# Side-chain changes in a minibinder against pseudouridine synthase

The target is pseudouridine synthase from Gammaproteobacteria.

Target sequence: VYRIYDLVTYGNIIAGGTIDEPIKRHPVDRVKMAILPGGRDAVTHYNVKERFRDFTRVQAQLETGRTHQIRVHFSYIGHGLVGDQVYMNRVRFPAGASELLIETLRGFKRQALHAAK

Starting binder sequence: HFNLTKENVKYFLVIISSVLGLLGSLEEQAEEIKEDPEKIAELIEENREEFIENLEDYDDDEITRQVLEAVKAGEFDYKEFIQDILEVIENQ

A model of the two together, with the target as the first chain:
């Protein structure tokens, strides 16, 4: 059993899957990681737990623990994590979202990842 | 004990954020560390194996490599390390 995380992504993910893309340090920005040939093996499995209009609750199972693996992998498939200010091209909020809802979604950044045995 | 600089502290903040699952900017992560540095040190120690794996992503940096060696050897003071990081941050 690998590390299991509950997380919230932007966008509507239809079905579970596997992201198997190698990760290494970003060649230009030393505080970012990137998916590139020659990186270390990185595998993230995920299941859809709940869908909302503009985001999805996902449970991820990591076979590996590369730096920022979940953040990099979900950004790669176009479904970056709510609260991730580094790997998202831009922050998207549901249409008509109140400031309270927006702050609640951003608050998930501390609780969107939870390691479990 | 480690020669921490503004540059390599950023690497350690990235590593800590990865181990703890923190998603915010480096500045926001620094604030979370300031709020309870002893708890942060405890959490990193509890997740020592992931900390080691993440340190390896930055082992081209000499200071990071020194930290990695100390952690592997069981000679690493997590609390002192977190406090040293905070000193670099607060002296900017």
């Amino acid at each position: 059993v690998y590390r299991i995380y509950d997380l919230v992504t932007y966008g509507n993910i239809i079905a579970g899957g596997t992201i198997d893309e190698p990760i290494k340090r970003h060649p230009v920005d030393r505080v970012k990681m990137a998916i590139l040939p020659g990186g270390r093996d990185a595998v993230t499995h995920y299941n859809v737990k709940e869908r909302f209009r503009d985001f999805t609750r996902v449970q991820a199972q990591l076979e590996t623990g590369r730096t920022h693996q979940i953040r990099v992998h979900f950004s790669y498939i176009g479904h970056g994590l709510v609260g991730d200010q580094v790997y998202m091209n831009r922050v998207r909020f549901p249409a008509g979202a109140s400031e309270l809802l927006i702050e609640t979604l951003r608050g998930f950044k501390r609780q969107a990842l939870h390691a479990a045995k | 004990h480690f020669n921490l600089t503004k540059e390599n502290v950023k690497y350690f903040l990235v590593i800590i954020s990865s181990v703890l699952g923190l998603l915010g900017s480096l500045e926001e992560q620094a604030e979370e560390i300031k709020e309870d540095p002893e708890k942060i040190a405890e959490l990193i120690e509890e997740n020592r194996e992931e900390f080691i794996e993440n340190l390896e992503d930055y082992d081209d940096d000499e200071i990071t490599r020194q930290v990695l060696e100390a952690v592997k050897a069981g000679e690493f003071d997590y609390k002192e390390f977190i406090q040293d990081i905070l000193e670099v941050i607060e002296n900017q």

All structures and binding outcomes here are computed predictions, not measurements.

## Trial 1

On changing binder glutamate 56 to serine, predicted binding is unaffected. This helix 4 position trades its salt bridge with target Arg40 for a backbone hydrogen bond to the same residue, so its charge appears dispensable. The starting design remains the reference, meaning the best design so far.

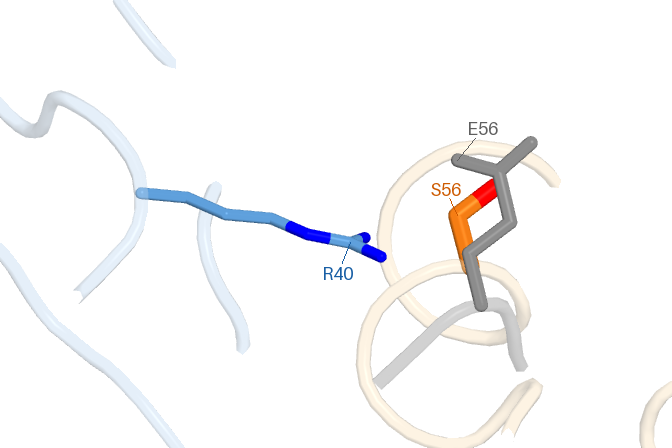
Glutamate 56 to serine beside target Arg40, with the old side chain gray, the new one orange and target residues blue. These views use one predicted model apiece and draw its polar contacts as dashes; only those that persist from model to model count as bonds in the text.

## Trial 2

The variant with binder valine 14 to phenylalanine and leucine 23 to proline is predicted to bind worse and is dropped. In helix 1, Phe14 touches more of the target but loses the backbone hydrogen bond to target His68. In the following loop, Pro23, which has no amide hydrogen, loses the backbone bond to target Arg71, along with packing on Gly83 and Lys109. The binder shifts, and either change could be responsible.

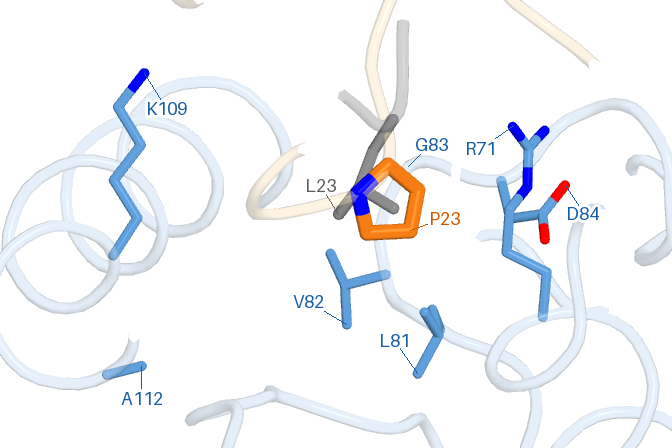
Leucine 23 to proline, with target Arg71, Leu81, Gly83 and Lys109.

## Trial 3

Introduced into the binder, valine 14 to asparagine severely compromises predicted affinity. Val14 packs against target Val31 and His68, whereas the variant yields no reliable model of the complex. A polar amide probably suits this close-packed site poorly.

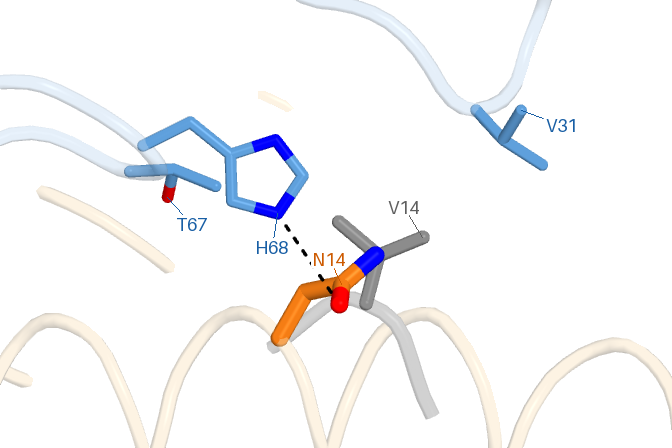
Valine 14 to asparagine, with target Val31, Thr67 and His68.

## Trial 4

Changing binder glutamate 56 to aspartate is likely a wash for binding. The shorter acid keeps the salt bridge with target Arg40, and the position adds a backbone hydrogen bond to it as binder Glu53 loses one. Contacts seem merely redistributed, and the reference stands.

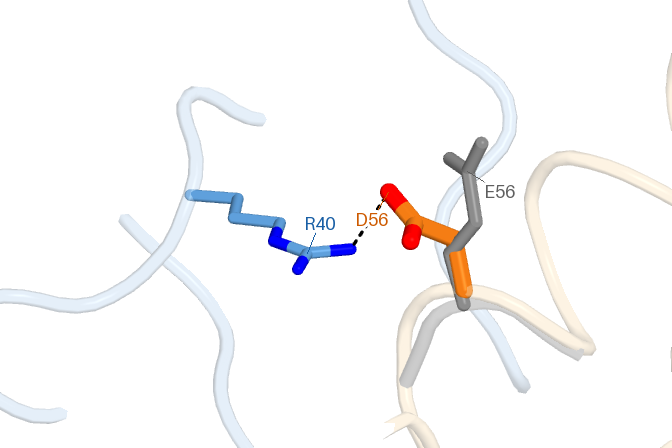
Glutamate 56 to aspartate, beside target Arg40.

## Trial 5

In the modelled complex, changing binder glutamate 7 to aspartate is affinity-neutral. The shorter side chain in helix 1 gives up the salt bridge with target Arg30 and finds no lasting replacement, suggesting that this pair contributes little. Glu7 is retained.

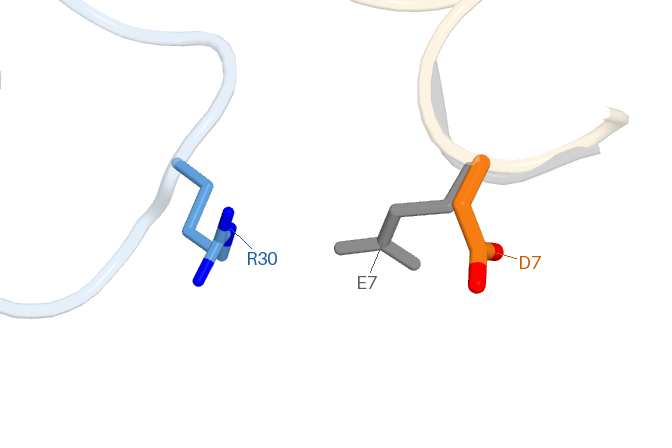
Glutamate 7 to aspartate, near target Arg30.

## Trial 6

For binder valine 14 to aspartate with aspartate 57 to glutamate, the computed verdict is strongly destabilizing for binding. No dependable arrangement of the complex emerges. In the reference, Asp57 of helix 4 engages target Met33, Arg40 and Thr67. Burying a charge at position 14 is a plausible cause, but this trial cannot separate the changes.

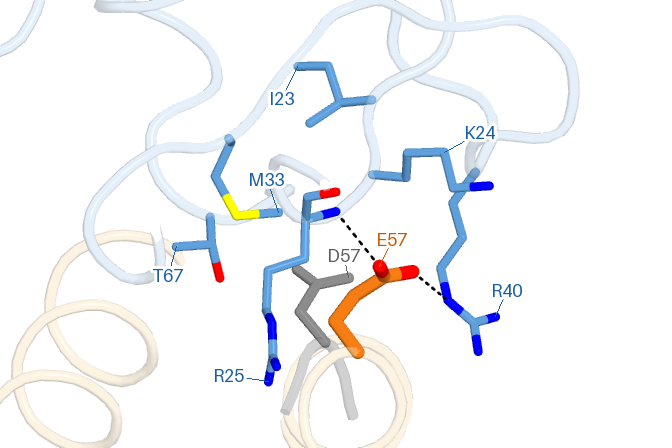
Aspartate 57 to glutamate, with target Arg25, Met33, Arg40 and Thr67.

## Trial 7

With binder valine 14 to glutamate and tyrosine 58 to lysine, predicted binding suffers greatly, and the binder cannot be placed with confidence. Tyr58 in helix 4 ordinarily lies against target Arg25 and hydrogen-bonds to the Arg30 backbone. Lysine would bring positive charge toward these arginines, while Glu14 would crowd an acid against target Val31. Both may contribute.

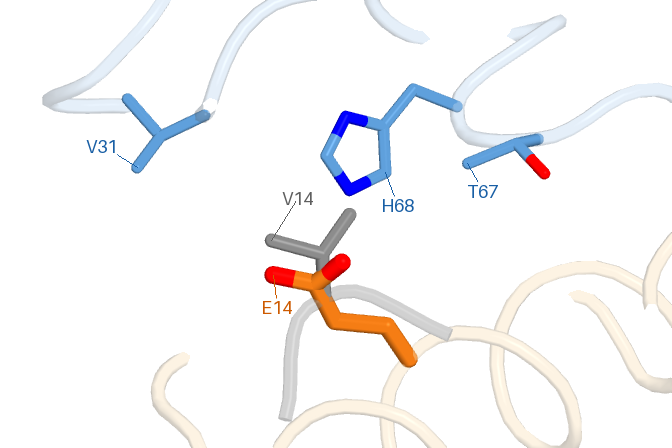
Valine 14 to glutamate, with target Val31, Thr67 and His68.

## Trial 8

The variant with binder leucine 22 to glutamate and asparagine 54 to tyrosine is modelled as a weaker binder and is dropped. Loop position 22 keeps its backbone hydrogen bond to target Arg71. In helix 4, Tyr54 rests against target Gly65, Arg66 and Thr67 but loses the asparagine's hydrogen bonds to Thr67. Binder Val14 and Ser17 also lose their bonds to target His68. The bulky ring may disturb the fit, although its effect is not isolated.

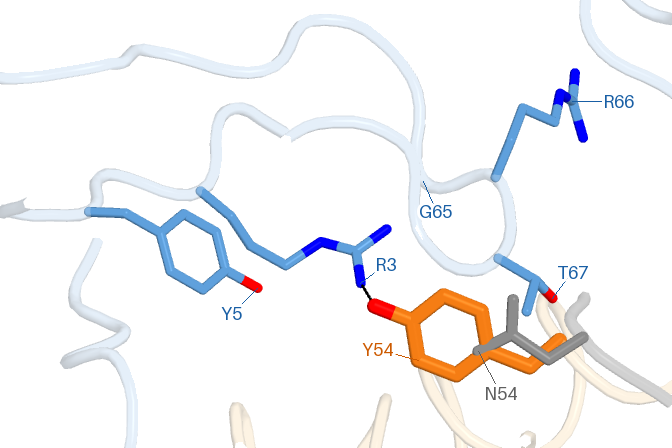
Asparagine 54 to tyrosine, with target Gly65, Arg66 and Thr67.

## Trial 9

Introduced together into the binder, leucine 22 to methionine and aspartate 57 to glutamate compromise predicted affinity. Met22 preserves the backbone bond to target Arg71. Glu57 still pairs with target Arg40 and now touches Arg25, but no longer hydrogen-bonds to Thr67. The longer acid may fit less well, though Met22 could share the cost.

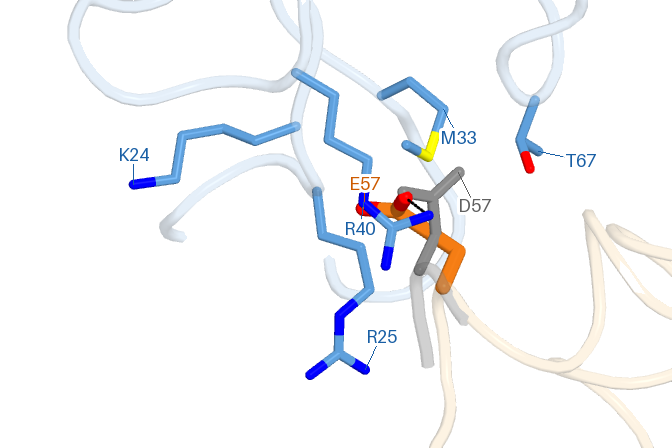
Aspartate 57 to glutamate, with target Arg25, Met33, Arg40 and Thr67.

## Trial 10

Changing binder glycine 21 to isoleucine is likely a setback for binding. This loop glycine only grazes target Lys109 and Leu113. Isoleucine packs against target Tyr5, but hydrogen bonds are lost from binder Val14 and Ser17 to target His68, and from binder Leu23 to target Arg71. A branched side chain may force the loop to sit differently.

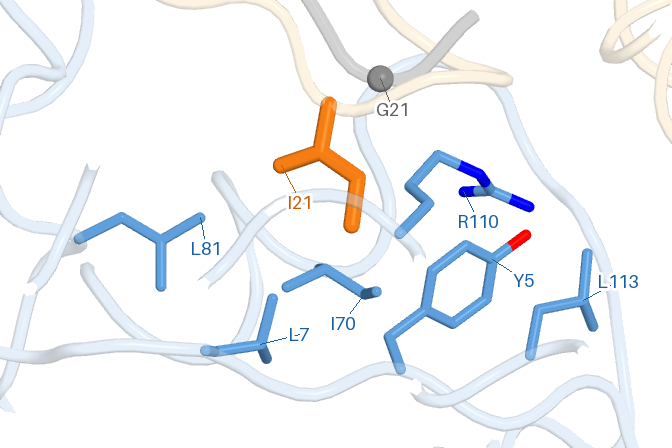
Glycine 21 to isoleucine, with target Tyr5, Leu7, Ile70 and Leu113.

## Trial 11

In the modelled complex, changing binder leucine 23 to phenylalanine is affinity-neutral. The ring keeps contact with target Arg71 and Leu81 and exchanges Gly83 and Lys109 for Leu7 and Ile70. The backbone bond to Arg71 survives. This site apparently accommodates either hydrophobic residue, and the reference keeps leucine.

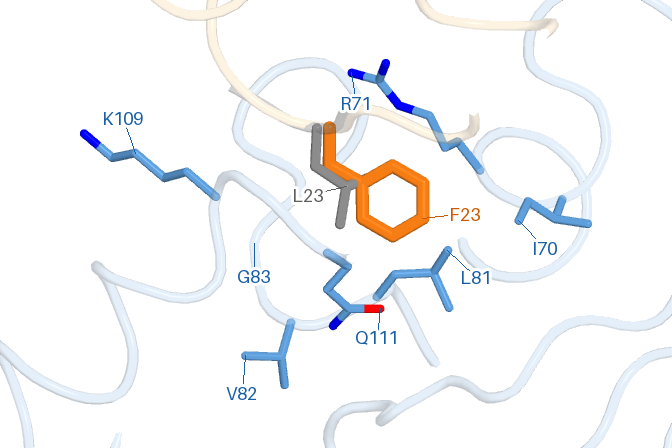
Leucine 23 to phenylalanine, with target Ile70, Arg71, Leu81 and Lys109.

## Trial 12

For binder leucine 22 to glutamine with glutamate 53 to asparagine, the computed verdict is stabilizing for binding, and the variant becomes the reference. Gln22 keeps the backbone bond to target Arg71. In helix 4, Asn53 loses the backbone bond to target Arg40 and makes only marginal contact. Binder Asp57 gains packing on target Thr67, while binder Glu32 loses its salt bridge with target Arg110. These contacts do not explain the gain, and neither change can be credited alone.

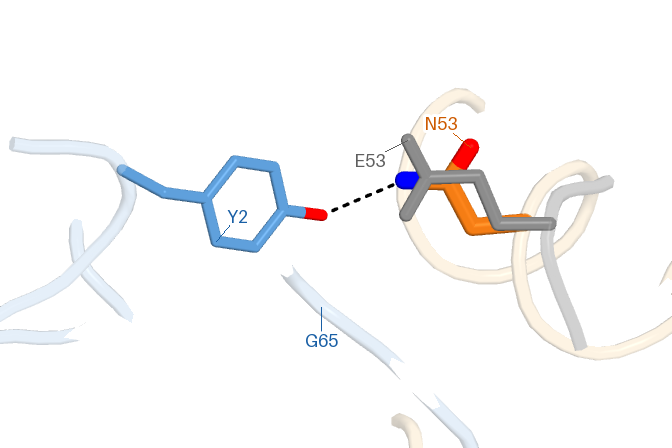
Glutamate 53 to asparagine, near target Tyr2 and Gly65.

## Trial 13

On changing binder valine 14 to glutamine, predicted binding suffers. Gln14 keeps valine's contacts with target Val31 and His68, but other contacts rearrange: binder Tyr11 and Tyr58 lose their hydrogen bonds to target Arg30 and form others with Arg25 and Val31, respectively. The site seems to prefer a compact, nonpolar side chain even when a polar one can be accommodated.

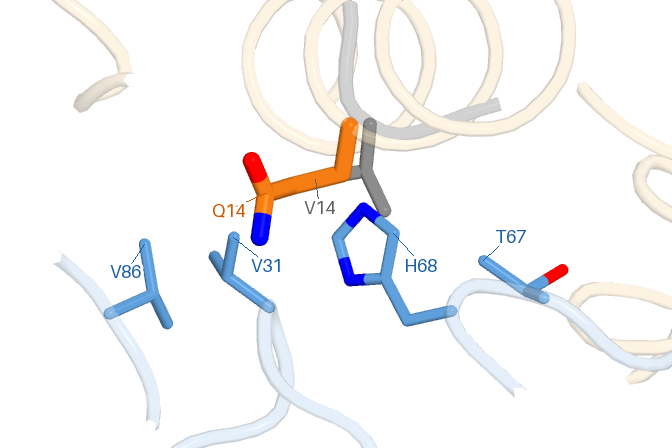
Valine 14 to glutamine, with target Val31, Thr67 and His68.

## Trial 14

The binder variant with glutamate 56 to alanine shows no predicted gain or loss and is not carried forward. The salt bridge with target Arg40 disappears while the backbone bond remains. As with serine, the acid proves unnecessary in the model, perhaps because binder Asp57 also pairs with that arginine.

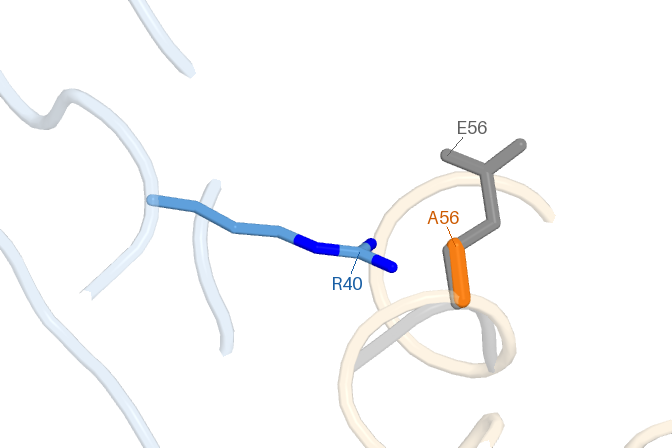
Glutamate 56 to alanine, beside target Arg40.

## Trial 15

Introduced into the binder, glutamate 50 to methionine improves predicted affinity, giving a new reference. This helix 4 glutamate had a hydrogen bond to target Tyr2 and a salt bridge with Arg3. Methionine instead packs against Arg3 and Gly65, and binder Val19 gains a backbone bond to Arg3. Nonpolar contact may be worth more here than an ion pair, which must compete with water.

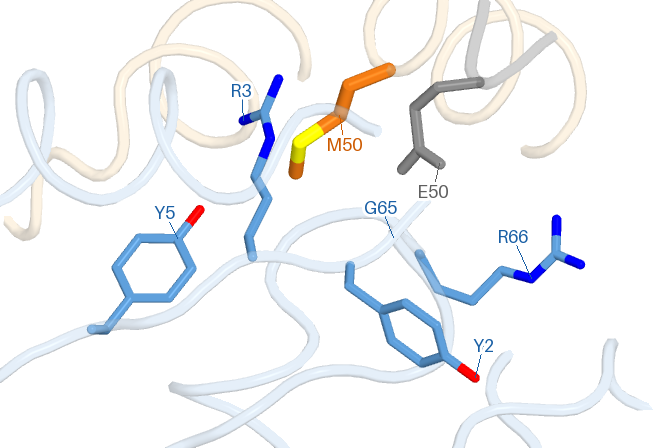
Glutamate 50 to methionine, with target Tyr2, Arg3 and Gly65.

## Trial 16

Changing binder valine 14 to phenylalanine together with methionine 50 to glutamate is likely a major setback for binding. Phe14 again spreads onto target Lys32, Met33 and Thr67, and binder positions 14 and 17 lose their hydrogen bonds to target His68. Glu50 scarcely reaches target Arg3 and Gly65. Undoing the previous gain probably explains part of the loss, and an oversized ring may explain the rest.

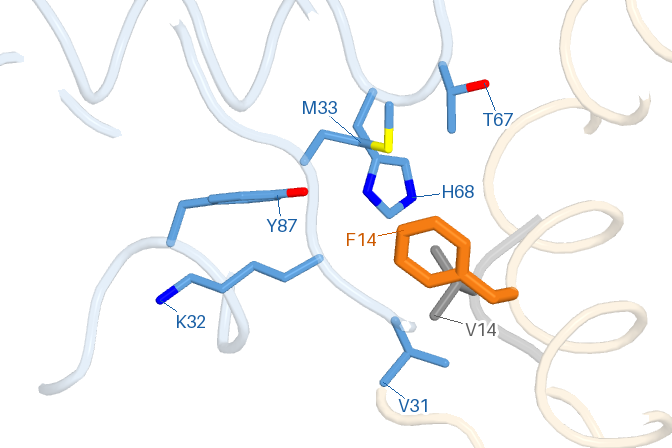
Valine 14 to phenylalanine, with target Val31, Lys32, Met33, Thr67 and His68.

## Trial 17

In the modelled complex, changing binder tyrosine 11 to leucine reduces affinity. The helix 1 tyrosine hydrogen-bonds to target Arg30 and packs against Arg30 and Val31, whereas leucine only brushes Arg30. Binder Tyr58 also loses its bond to the Arg30 backbone. The ring's reach and its hydroxyl may both matter, and Tyr11 stays.

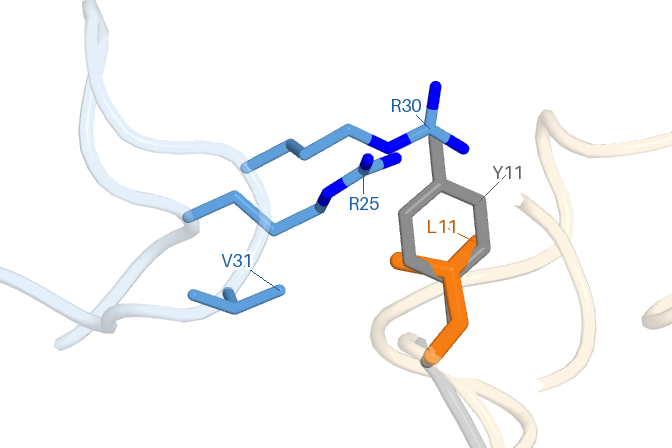
Tyrosine 11 to leucine, with target Arg25, Arg30 and Val31.

## Trial 18

For binder asparagine 53 to aspartate, the computed verdict is strongly stabilizing for binding, and the variant becomes the reference. Asn53 hardly contacts the target, but Asp53 forms salt bridges with target Arg40 and Arg66 and a backbone bond to Arg40. This apparently outweighs some lost contacts at binder Glu56 and Asp57. The two side chains are similar in size, which points to charge. Length probably matters too, since the starting glutamate made neither salt bridge.

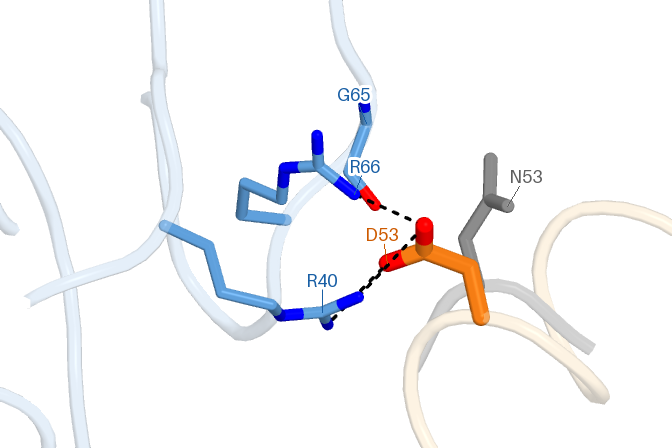
Asparagine 53 to aspartate, with target Arg40, Gly65 and Arg66.

## Trial 19

On changing binder glutamate 49 to methionine, predicted binding is unaffected. Both side chains make only glancing contact with target Tyr2, so this helix 4 position probably offers methionine little surface to cover. The reference is unchanged.

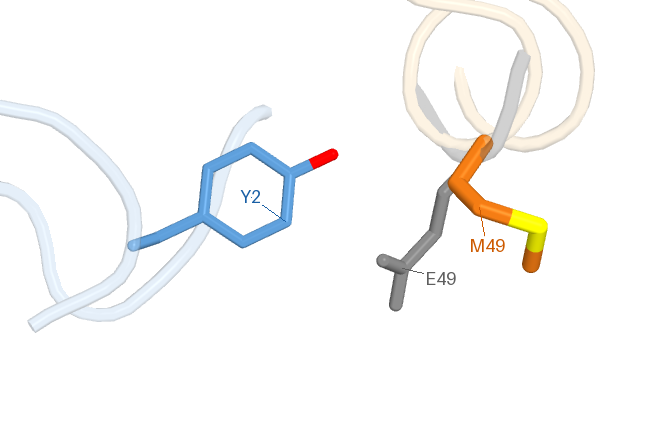
Glutamate 49 to methionine, near target Tyr2.

## Final design and target preferences

The best design is that of trial 18, which is predicted to bind far better than the start and has a confidently modelled interface. It differs by leucine 22 to glutamine, glutamate 50 to methionine and glutamate 53 to aspartate.

Final binder sequence: HFNLTKENVKYFLVIISSVLGQLGSLEEQAEEIKEDPEKIAELIEENREMFIDNLEDYDDDEITRQVLEAVKAGEFDYKEFIQDILEVIENQ

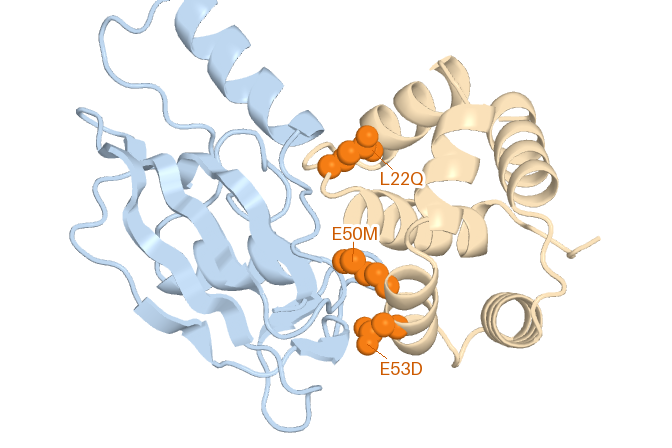
The final complex, with the target pale blue, the binder pale orange and side chains that differ from the start as orange spheres.

In helix 1, the predictions favor compact, nonpolar Val14 against target Val31 and His68, with Tyr11 reaching target Arg30. Binder Ser17 and Ser18 supply further hydrogen bonds to His68. In the adjoining loop, they favor glycine at 21 and leucine or phenylalanine at 23, with backbone bonds to target Arg71 intact.

In helix 4, they favor methionine at 50 against target Arg3 and Gly65, and a short acid at 53 pairing with target Arg40 and Arg66. Binder Asn54, Asp57 and Tyr58 appear worth keeping, although each was altered only alongside another change. Positions 7, 49 and 56 tolerate the changes tried.

The predictions argue against polar or bulky residues at binder position 14, isoleucine at 21 and leucine at 11. Acidic residues help selectively on this arginine-rich surface: aspartate pays off at 53, while glutamate is dispensable at 56 and inferior to methionine at 50. Added packing is a poor trade when the hydrogen bonds to target His68 are lost.